Client: Which surface of the target does this minibinder cover?

Consultant: The target is a HIT family protein from Candidatus Bathyarchaeota. The 69-residue binder lays its second helix across a patch of strands and surrounding loops, with its first and third helices at the edges. All structures here are computer models, and every binding effect is predicted from them, not measured.

Client: The target sequence is: MAEESCIFCRIAEKKASASIVYEDNVAMAFLDIHPLNEGHTLVIPKRHYAFIYEVPEEEVAHLYKLVKKVALAVKKSVKPGGITIAQQNERAAGQDIFHVHVHVIPRYEGQKLPRFEEVQEVGRARLDEVAKKLKQHI

The starting binder is: QSVRERLRRLIRSVKRVIREGIGMRWNYMFFAKKRARLKKRVGGDPEARRLLRELERLLEELYREIEKQ

The predicted pose of the binder on its target:
């Protein structure tokens, strides 16, 4: 069931904007608006599940197939040294939006750790350009 | 949850990571991301602004601890 106040539910229902990379009947991928590196993508189920424990096994499998597909697209598009895939469950593990989301984050060897002030929201136009690039490789 | 409560929780998490020294680089990246999101919601609330300044000071401390590695 969709949650009216959940931003990811709103994105899945097209009630909030997102730079969408891929979408099917049950899952979608879109760019993080506060990316750790350009190409940082979120992969979510369209249905509202707060934690991985709530997601039916078949949907977990489907979600992770999409995660792999997105990781490959990111590798081809921004040519990182590696990809971090991460998913957090519950506040103790660092979860702050209670809708299952898997981070796909491009990483670069020797990359200087950014100052916290440098981590900012990226504009829609730039995110749309990055999404277009990712779509070409998905 | 209110912006104040979210800031207080994040402050506690940063302090714990500094104290324990485990996963500092990984956690710092997500702390910085969360700070950026919360900063947009602080508005003119003096208490939230004070909490944000405390959070930023702790993130500078964590950054310095990471550089010591």
């Amino acid at each position: 069931m969709a949650e009216e106040s959940c931003i990811f539910c709103r994105i899945a229902e097209k009630k909030a904007s997102a730079s969408i990379v891929y979408e099917d009947n049950v899952a979608m991928a879109f760019l993080d608006i506060h990316p750790l590196n350009e190409g940082h993508t979120l992969v979510i189920p369209k249905r509202h599940y707060a934690f991985i424990y709530e997601v039916p096994e078949e949907e977990v499998a489907h979600l992770y197939k999409l995660v792999k597909k997105v990781a490959l697209a990111v590798k081809k598009s921004v040519k990182p040294g590696g990809i971090t895939i991460a998913q957090q469950n519950e506040r103790a593990a660092g979860q702050d939006i209670f809708h299952v989301h898997v981070h796909v984050i491009p990483r670069y060897e020797g990359q200087k750790l950014p100052r916290f002030e440098e981590v900012q929201e990226v504009g829609r136009a730039r995110l749309d350009e990055v999404a277009k690039k990712l779509k070409q490789h998905i | 949850q209110s912006v104040r409560e979210r800031l207080r929780r994040l402050i506690r998490s940063v302090k714990r990571v500094i104290r324990e020294g485990i996963g500092m680089r990984w956690n710092y990246m997500f702390f910085a991301k969360k700070r950026a999101r919360l900063k947009k919601r602080v508005g003119g609330d003096p208490e939230a602004r004070r909490l944000l300044r405390e959070l930023e000071r702790l993130l500078e401390e964590l950054y310095r601890e990471i550089e010591k590695q």

Would you expect Phe30Met to help this binder engage the target?

Consultant: Yes, it is predicted to help. In helix 2, Phe30 rests against the target's Leu36, His103 and Ile105, whereas methionine only grazes the target's Leu36, Gln88 and His103. Lighter contact doesn't explain a gain, though a flexible chain may fit more easily than a rigid ring. This variant becomes the baseline, on which further edits are made.

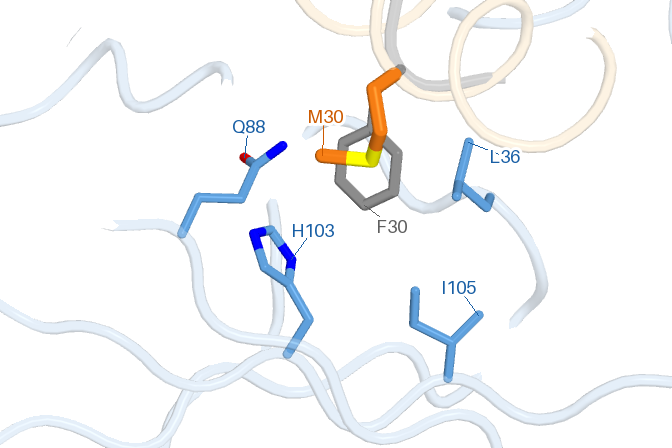
Phe30Met, with the old side chain gray, the new one orange, and target residues Leu36, Gln88, His103 and Ile105 blue. Only one of the repeated predictions is pictured each time, with dashes for its possible hydrogen bonds; the text goes by what most predictions agree on, which may be fewer bonds.

Client: I only have budget for variants that improve binding. Does Arg9Trp with Ser13Asp and Lys34Thr qualify?

Consultant: It qualifies; predicted binding goes up. In helix 1, Trp9 keeps contact with the target's Arg91 while removing a like charge, and Asp13 adds a salt bridge to that arginine. Position 34 trades a hydrogen bond to the target's Gly94 backbone for one to its Asp96. Any of these could contribute, and all three edits join the baseline.

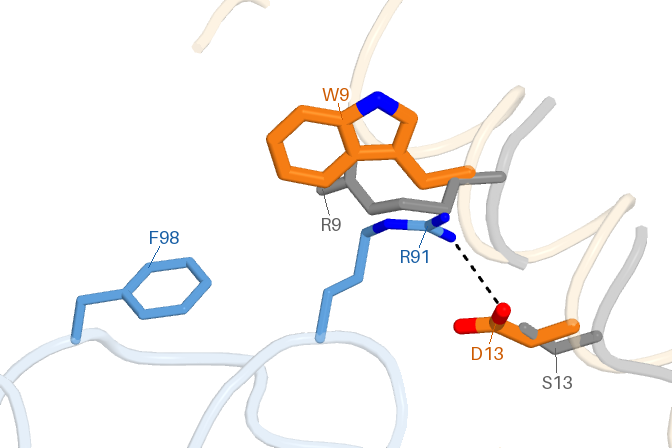
Arg9Trp and Ser13Asp with target residues Arg91 and Phe98.

Client: Does the variant with Ala32Asp, Lys40His and Tyr63Asp lose affinity?

Consultant: Yes, predicted affinity falls sharply, and no reliable bound arrangement emerges. In the baseline, Ala32 meets the target's Phe116 and Val119, Lys40 pairs with its Glu121, and Tyr63 covers its Leu113 and Arg115. Carboxylates are probably costly beside greasy side chains, but the edits can't be separated. The baseline stands.

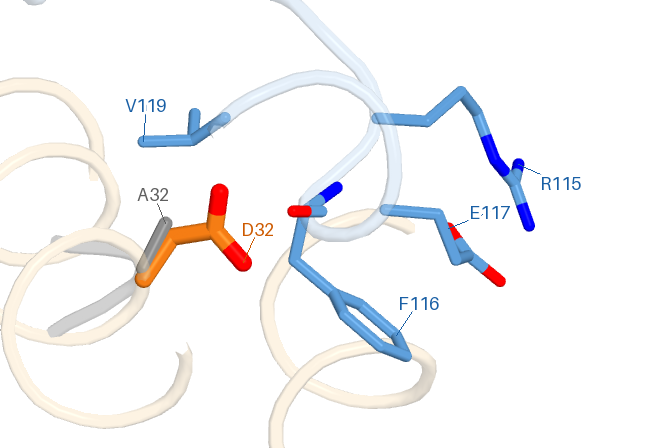
Ala32Asp laid onto the earlier design's pose, with target residues Phe116 and Val119.

Client: Suppose I introduce Ala36Val, Arg37Ile and Leu59Lys. What happens to binding?

Consultant: Predicted binding decreases greatly, with no dependable placement of the binder. Beforehand, Ala36 touches the target's His34, Arg37 forms a salt bridge with its Asp96, and Leu59 lies against its Phe116. Crowding, a lost charge pair or a buried lysine could each be responsible. None is kept.

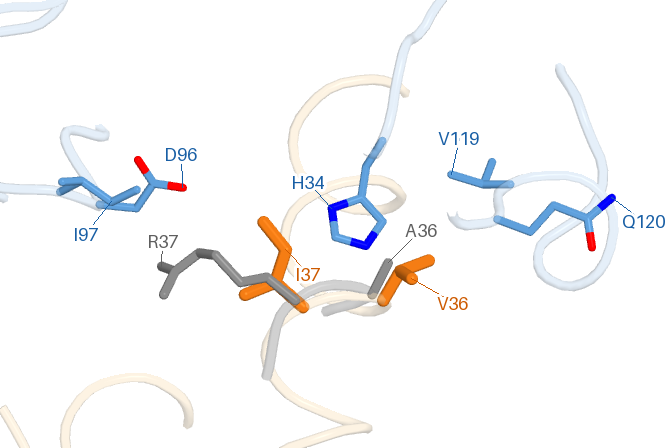
Arg37Ile and Ala36Val with target residues His34, Asp96 and Ile97.

Client: Would you expect Glu60Gln to help engagement?

Consultant: No, modelled engagement seems unaffected. This helix 3 position gives up a salt bridge with the target's Arg115 and leans on its Phe116 instead, perhaps an even trade. Glu60 stays.

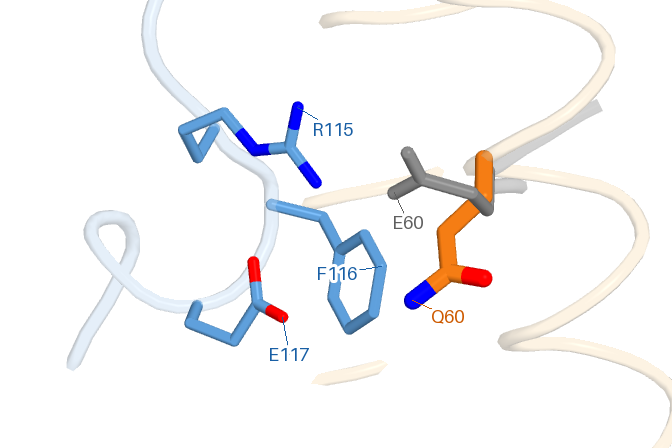
Glu60Gln with target residues Arg115, Phe116 and Glu117.

Client: Does Tyr28Leu with Glu56Tyr earn a place in my budget?

Consultant: It doesn't; predicted binding goes down. Tyr28 touches the target's Leu113 and Phe116 and hydrogen-bonds to the backbone of its Pro114 and Phe116. Leucine, lacking the hydroxyl, keeps only the Leu113 contact. Position 56 touches the target's Phe116 either way. I suspect the lost hydrogen bonds, though neither edit is isolated. Both are dropped.

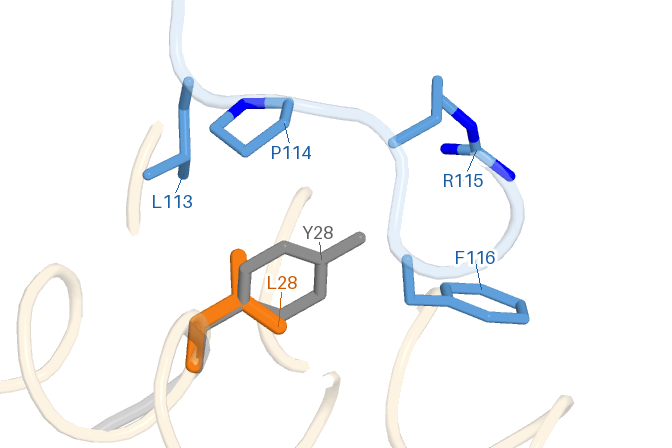
Tyr28Leu with target residues Leu113, Pro114 and Phe116.

Client: Does the variant with Arg25Lys and Lys33Arg lose affinity?

Consultant: No, computed affinity is preserved. Lys25 still touches the target's Leu113, and Arg33 retains the salt bridge to its Asp32 and the hydrogen bond to its His34 backbone. Arginine also reaches the target's Val119, without evident benefit. The baseline is unchanged.

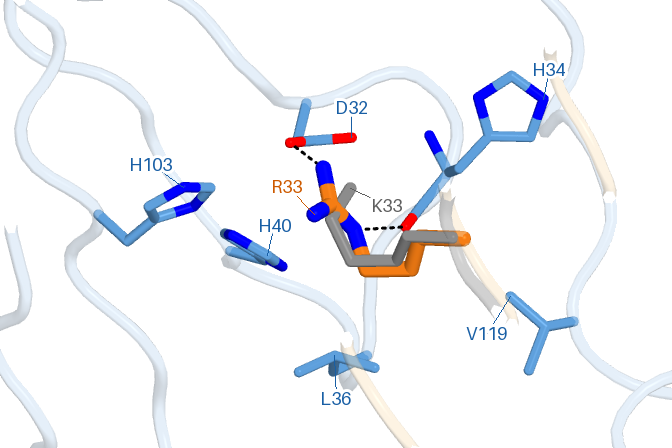
Lys33Arg with target residues Asp32, His34 and Val119.

Client: What happens to binding with Arg6Gln and Met29Leu?

Consultant: Predicted binding increases. Leu29 keeps methionine's contacts with the target's Leu36 and Leu113 and adds its Pro114. Gln6 loses arginine's hydrogen bond to the target's Asp96 backbone, and the binder's Asp13 loses its salt bridge, while its Thr34 settles against that same Asp96. Branched leucine may fill the hydrophobic patch better, but the credit belongs to the pair. Both enter the baseline.

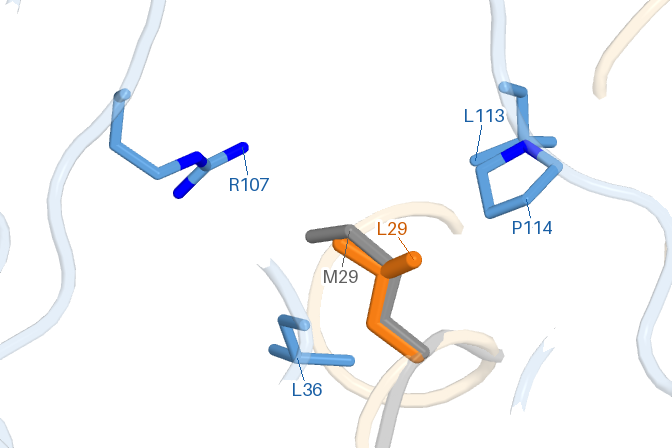
Met29Leu with target residues Leu36, Leu113 and Pro114.

Client: Should Gln1Pro, Ile22Val and Arg25Glu together help engagement?

Consultant: No, predicted engagement is much the same. Pro1 loses a hydrogen bond to the target's Arg91, Glu25 only brushes its Leu113, and loop position 22 makes no lasting contact either way. The weakened contacts appear peripheral. These edits aren't kept.

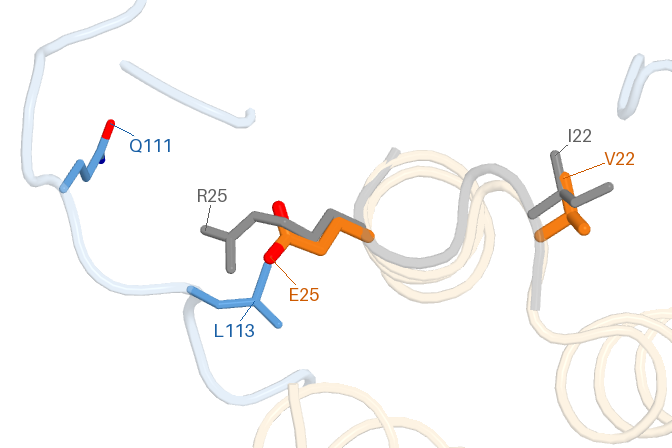
Arg25Glu and Ile22Val with target residues Gln111 and Leu113.

Client: Does Arg25Glu with Lys40Gly and Arg49Gln qualify for my budget?

Consultant: It doesn't; computed binding is flat. Glu25 again loosens contact with the target's Leu113, and Gly40 gives up the salt bridge to its Glu121. Position 49 has no steady contact. That bridge may be worth little, or new contacts from the binder's Arg37 and Tyr63 may compensate. The baseline holds.

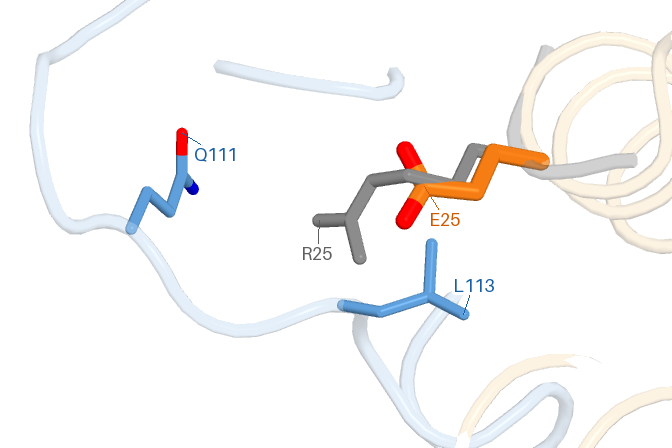
Arg25Glu with target residues Gln111 and Leu113.

Client: Does Arg25Lys with Glu56Met cost affinity?

Consultant: No, predicted affinity is preserved. Lys25 slips off the target's Leu113, while Met56 touches its Phe116 as glutamate does. A greasier side chain there seems to add little, and neither edit is adopted.

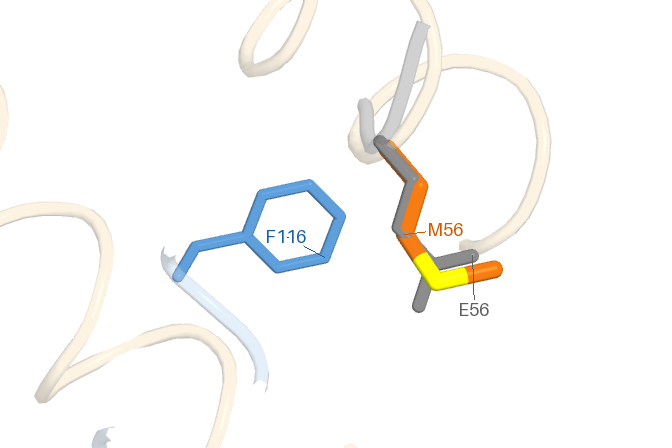
Glu56Met with target residue Phe116.

Client: If I introduce Ala36Ser, what happens?

Consultant: Predicted binding stays put. Serine keeps alanine's contact with the target's His34 and adds hydrogen bonds to that residue and the target's Val119 backbone. These may only repay the cost of stripping water from the hydroxyl. Ala36 remains.

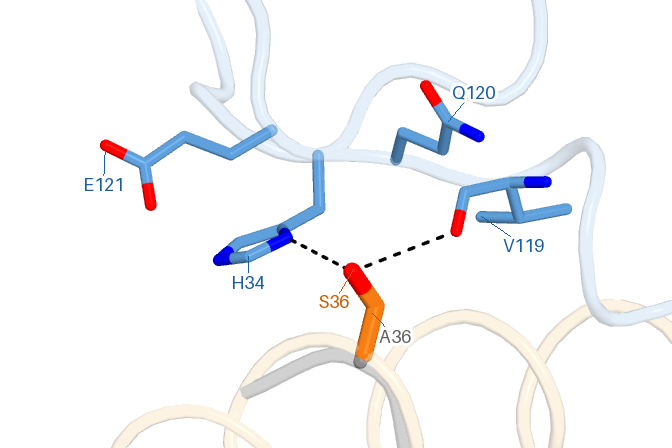
Ala36Ser with target residues His34 and Val119.

Client: Would you expect Ala32Gln to help?

Consultant: No, it is predicted to hinder engagement severely. Glutamine still touches the target's Phe116 and Val119 and even hydrogen-bonds to its Pro114 backbone. However, the binder's Tyr28 loses both its packing and its hydrogen bond with that Phe116. A larger polar residue apparently disrupts a snug fit, consistent with the earlier variant containing Ala32Asp. Alanine stays.

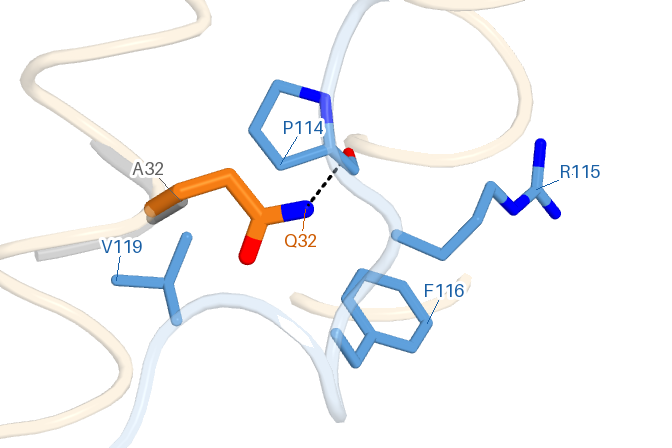
Ala32Gln with target residues Pro114, Phe116 and Val119.

Client: Is Ile66Val worth my budget?

Consultant: It isn't; modelled binding is flat. Near the end of helix 3, valine still reaches the target's Leu113, so isoleucine's extra carbon seems unnecessary. The baseline keeps Ile66.

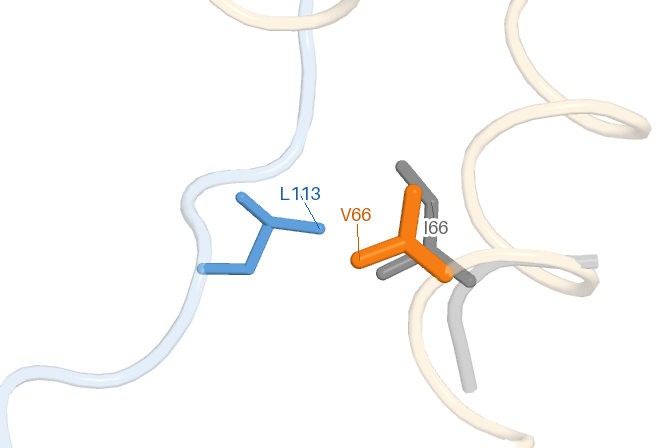
Ile66Val with target residue Leu113.

Client: Does the Glu56Lys variant lose affinity?

Consultant: No, affinity is expected to hold. Lysine lies against the target's Phe116 as glutamate does, suggesting that this contact relies on the carbon chain more than the charge. The binder's Glu60 loses its bridge to the target's Arg115 without apparent cost. Glu56 remains.

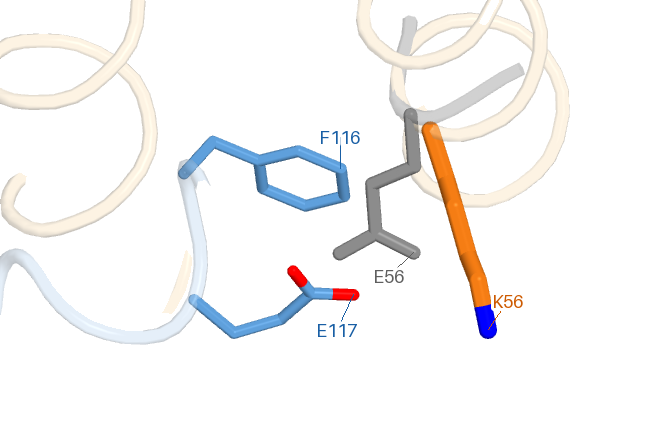
Glu56Lys with target residues Phe116 and Glu117.

Client: What happens to binding with Lys33His?

Consultant: Computed binding stays level. Histidine replaces the salt bridge to the target's Asp32 with a hydrogen bond and nestles against its His34 and Leu36. A polar link may therefore suffice without a full charge. Lys33 is retained.

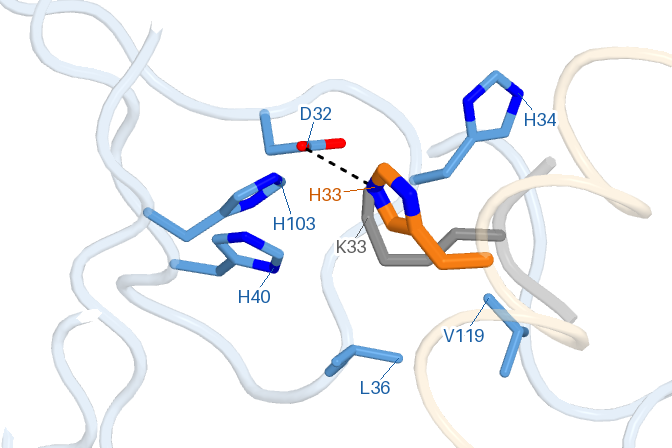
Lys33His with target residues Asp32, His34 and Leu36.

Client: Would Trp9Glu help the binder engage?

Consultant: No, predicted engagement seems unaffected. Glutamate lies along the target's Arg91 as tryptophan does, so the aromatic ring looks dispensable. The baseline keeps Trp9.

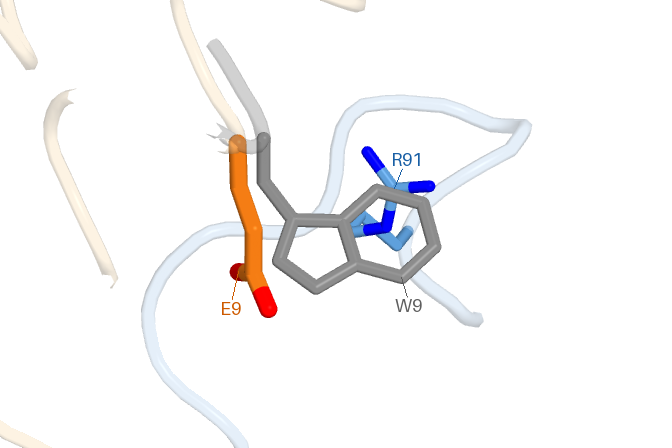
Trp9Glu with target residue Arg91.

Client: Does Trp9Glu with Lys33Thr qualify for the budget?

Consultant: It doesn't; predicted binding goes down. Thr33 touches the target's Leu36 and Val119 but loses lysine's links to its Asp32 and His34 backbone. New salt bridges from Glu9 and Asp13 to the target's Arg91 don't make up the difference. Since Trp9Glu alone is neutral, Lys33Thr is the likely cause, probably because threonine is too short. Neither is kept.

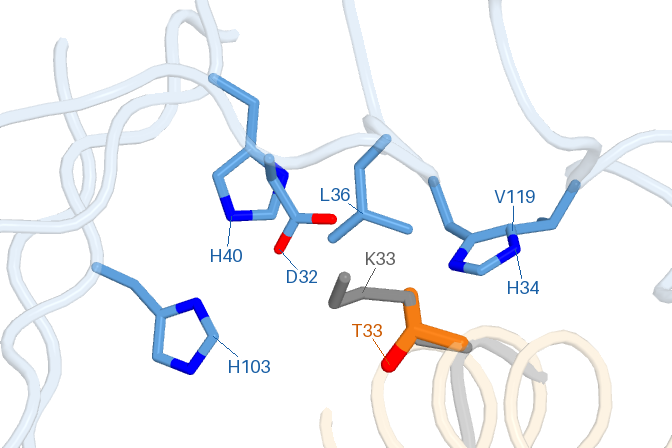
Lys33Thr with target residues Asp32, His34, Leu36 and Val119.

Client: Does the variant with Glu56Lys and Glu60Asp lose affinity?

Consultant: No, modelled affinity is preserved. Lys56 stays on the target's Phe116 and gains a salt bridge with its Glu117. Asp60 keeps the bridge to the target's Arg115 but sits near that same Glu117, so attraction and repulsion may cancel. The baseline stands.

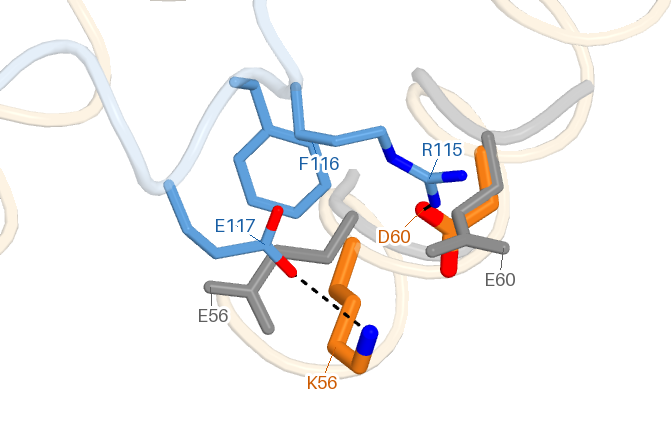
Glu60Asp and Glu56Lys with target residues Arg115, Phe116 and Glu117.

Client: Which design comes out best overall?

Consultant: The baseline carrying Arg6Gln, Arg9Trp, Ser13Asp, Met29Leu, Phe30Met and Lys34Thr. It is predicted to bind far better than the start, with a confidently modelled interface. Its sequence is: QSVREQLRWLIRDVKRVIREGIGMRWNYLMFAKTRARLKKRVGGDPEARRLLRELERLLEELYREIEKQ

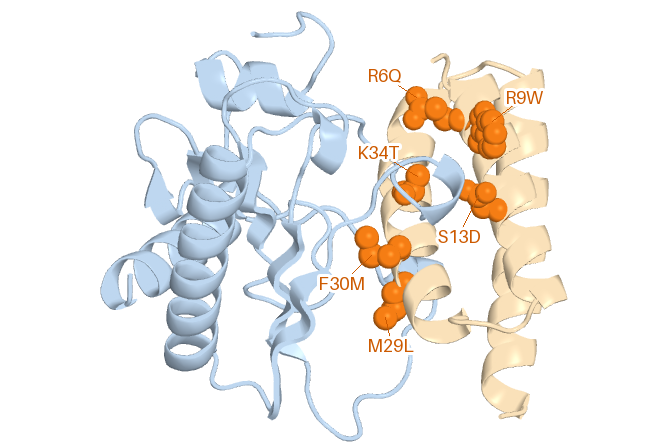
The final complex, with the target pale blue, the binder pale orange, and side chains that differ from the start as orange spheres.

Client: So what does this target want from a binder?

Consultant: The predictions favor a hydrophobic face on helix 2. Trp26 lies on the target's Thr84, Ala86 and Ile105, although no variant tests it. Methionine is preferred to phenylalanine at 30, and leucine suits 29. Tyr28 bonds to the target's backbone at Pro114 and Phe116, with a small Ala32 apparently leaving it room. From helix 3, Leu59 and Tyr63 cover the target's Phe116 and Leu113.

Around that core, they favor a polar residue at 33 that reaches the target's Asp32, whether lysine, arginine or histidine. The best design also has Thr34 and Arg37 engaging the target's Asp96, and no positive charge at 9 beside its Arg91. Binder positions 25, 40, 56, 60 and 66 look more forgiving.

The predictions argue most clearly against a larger polar residue at 32, then against a short one at 33. Replacing Tyr28 or Arg37, or putting charge at 59 or 63, also looks risky, though that evidence comes only from combined edits.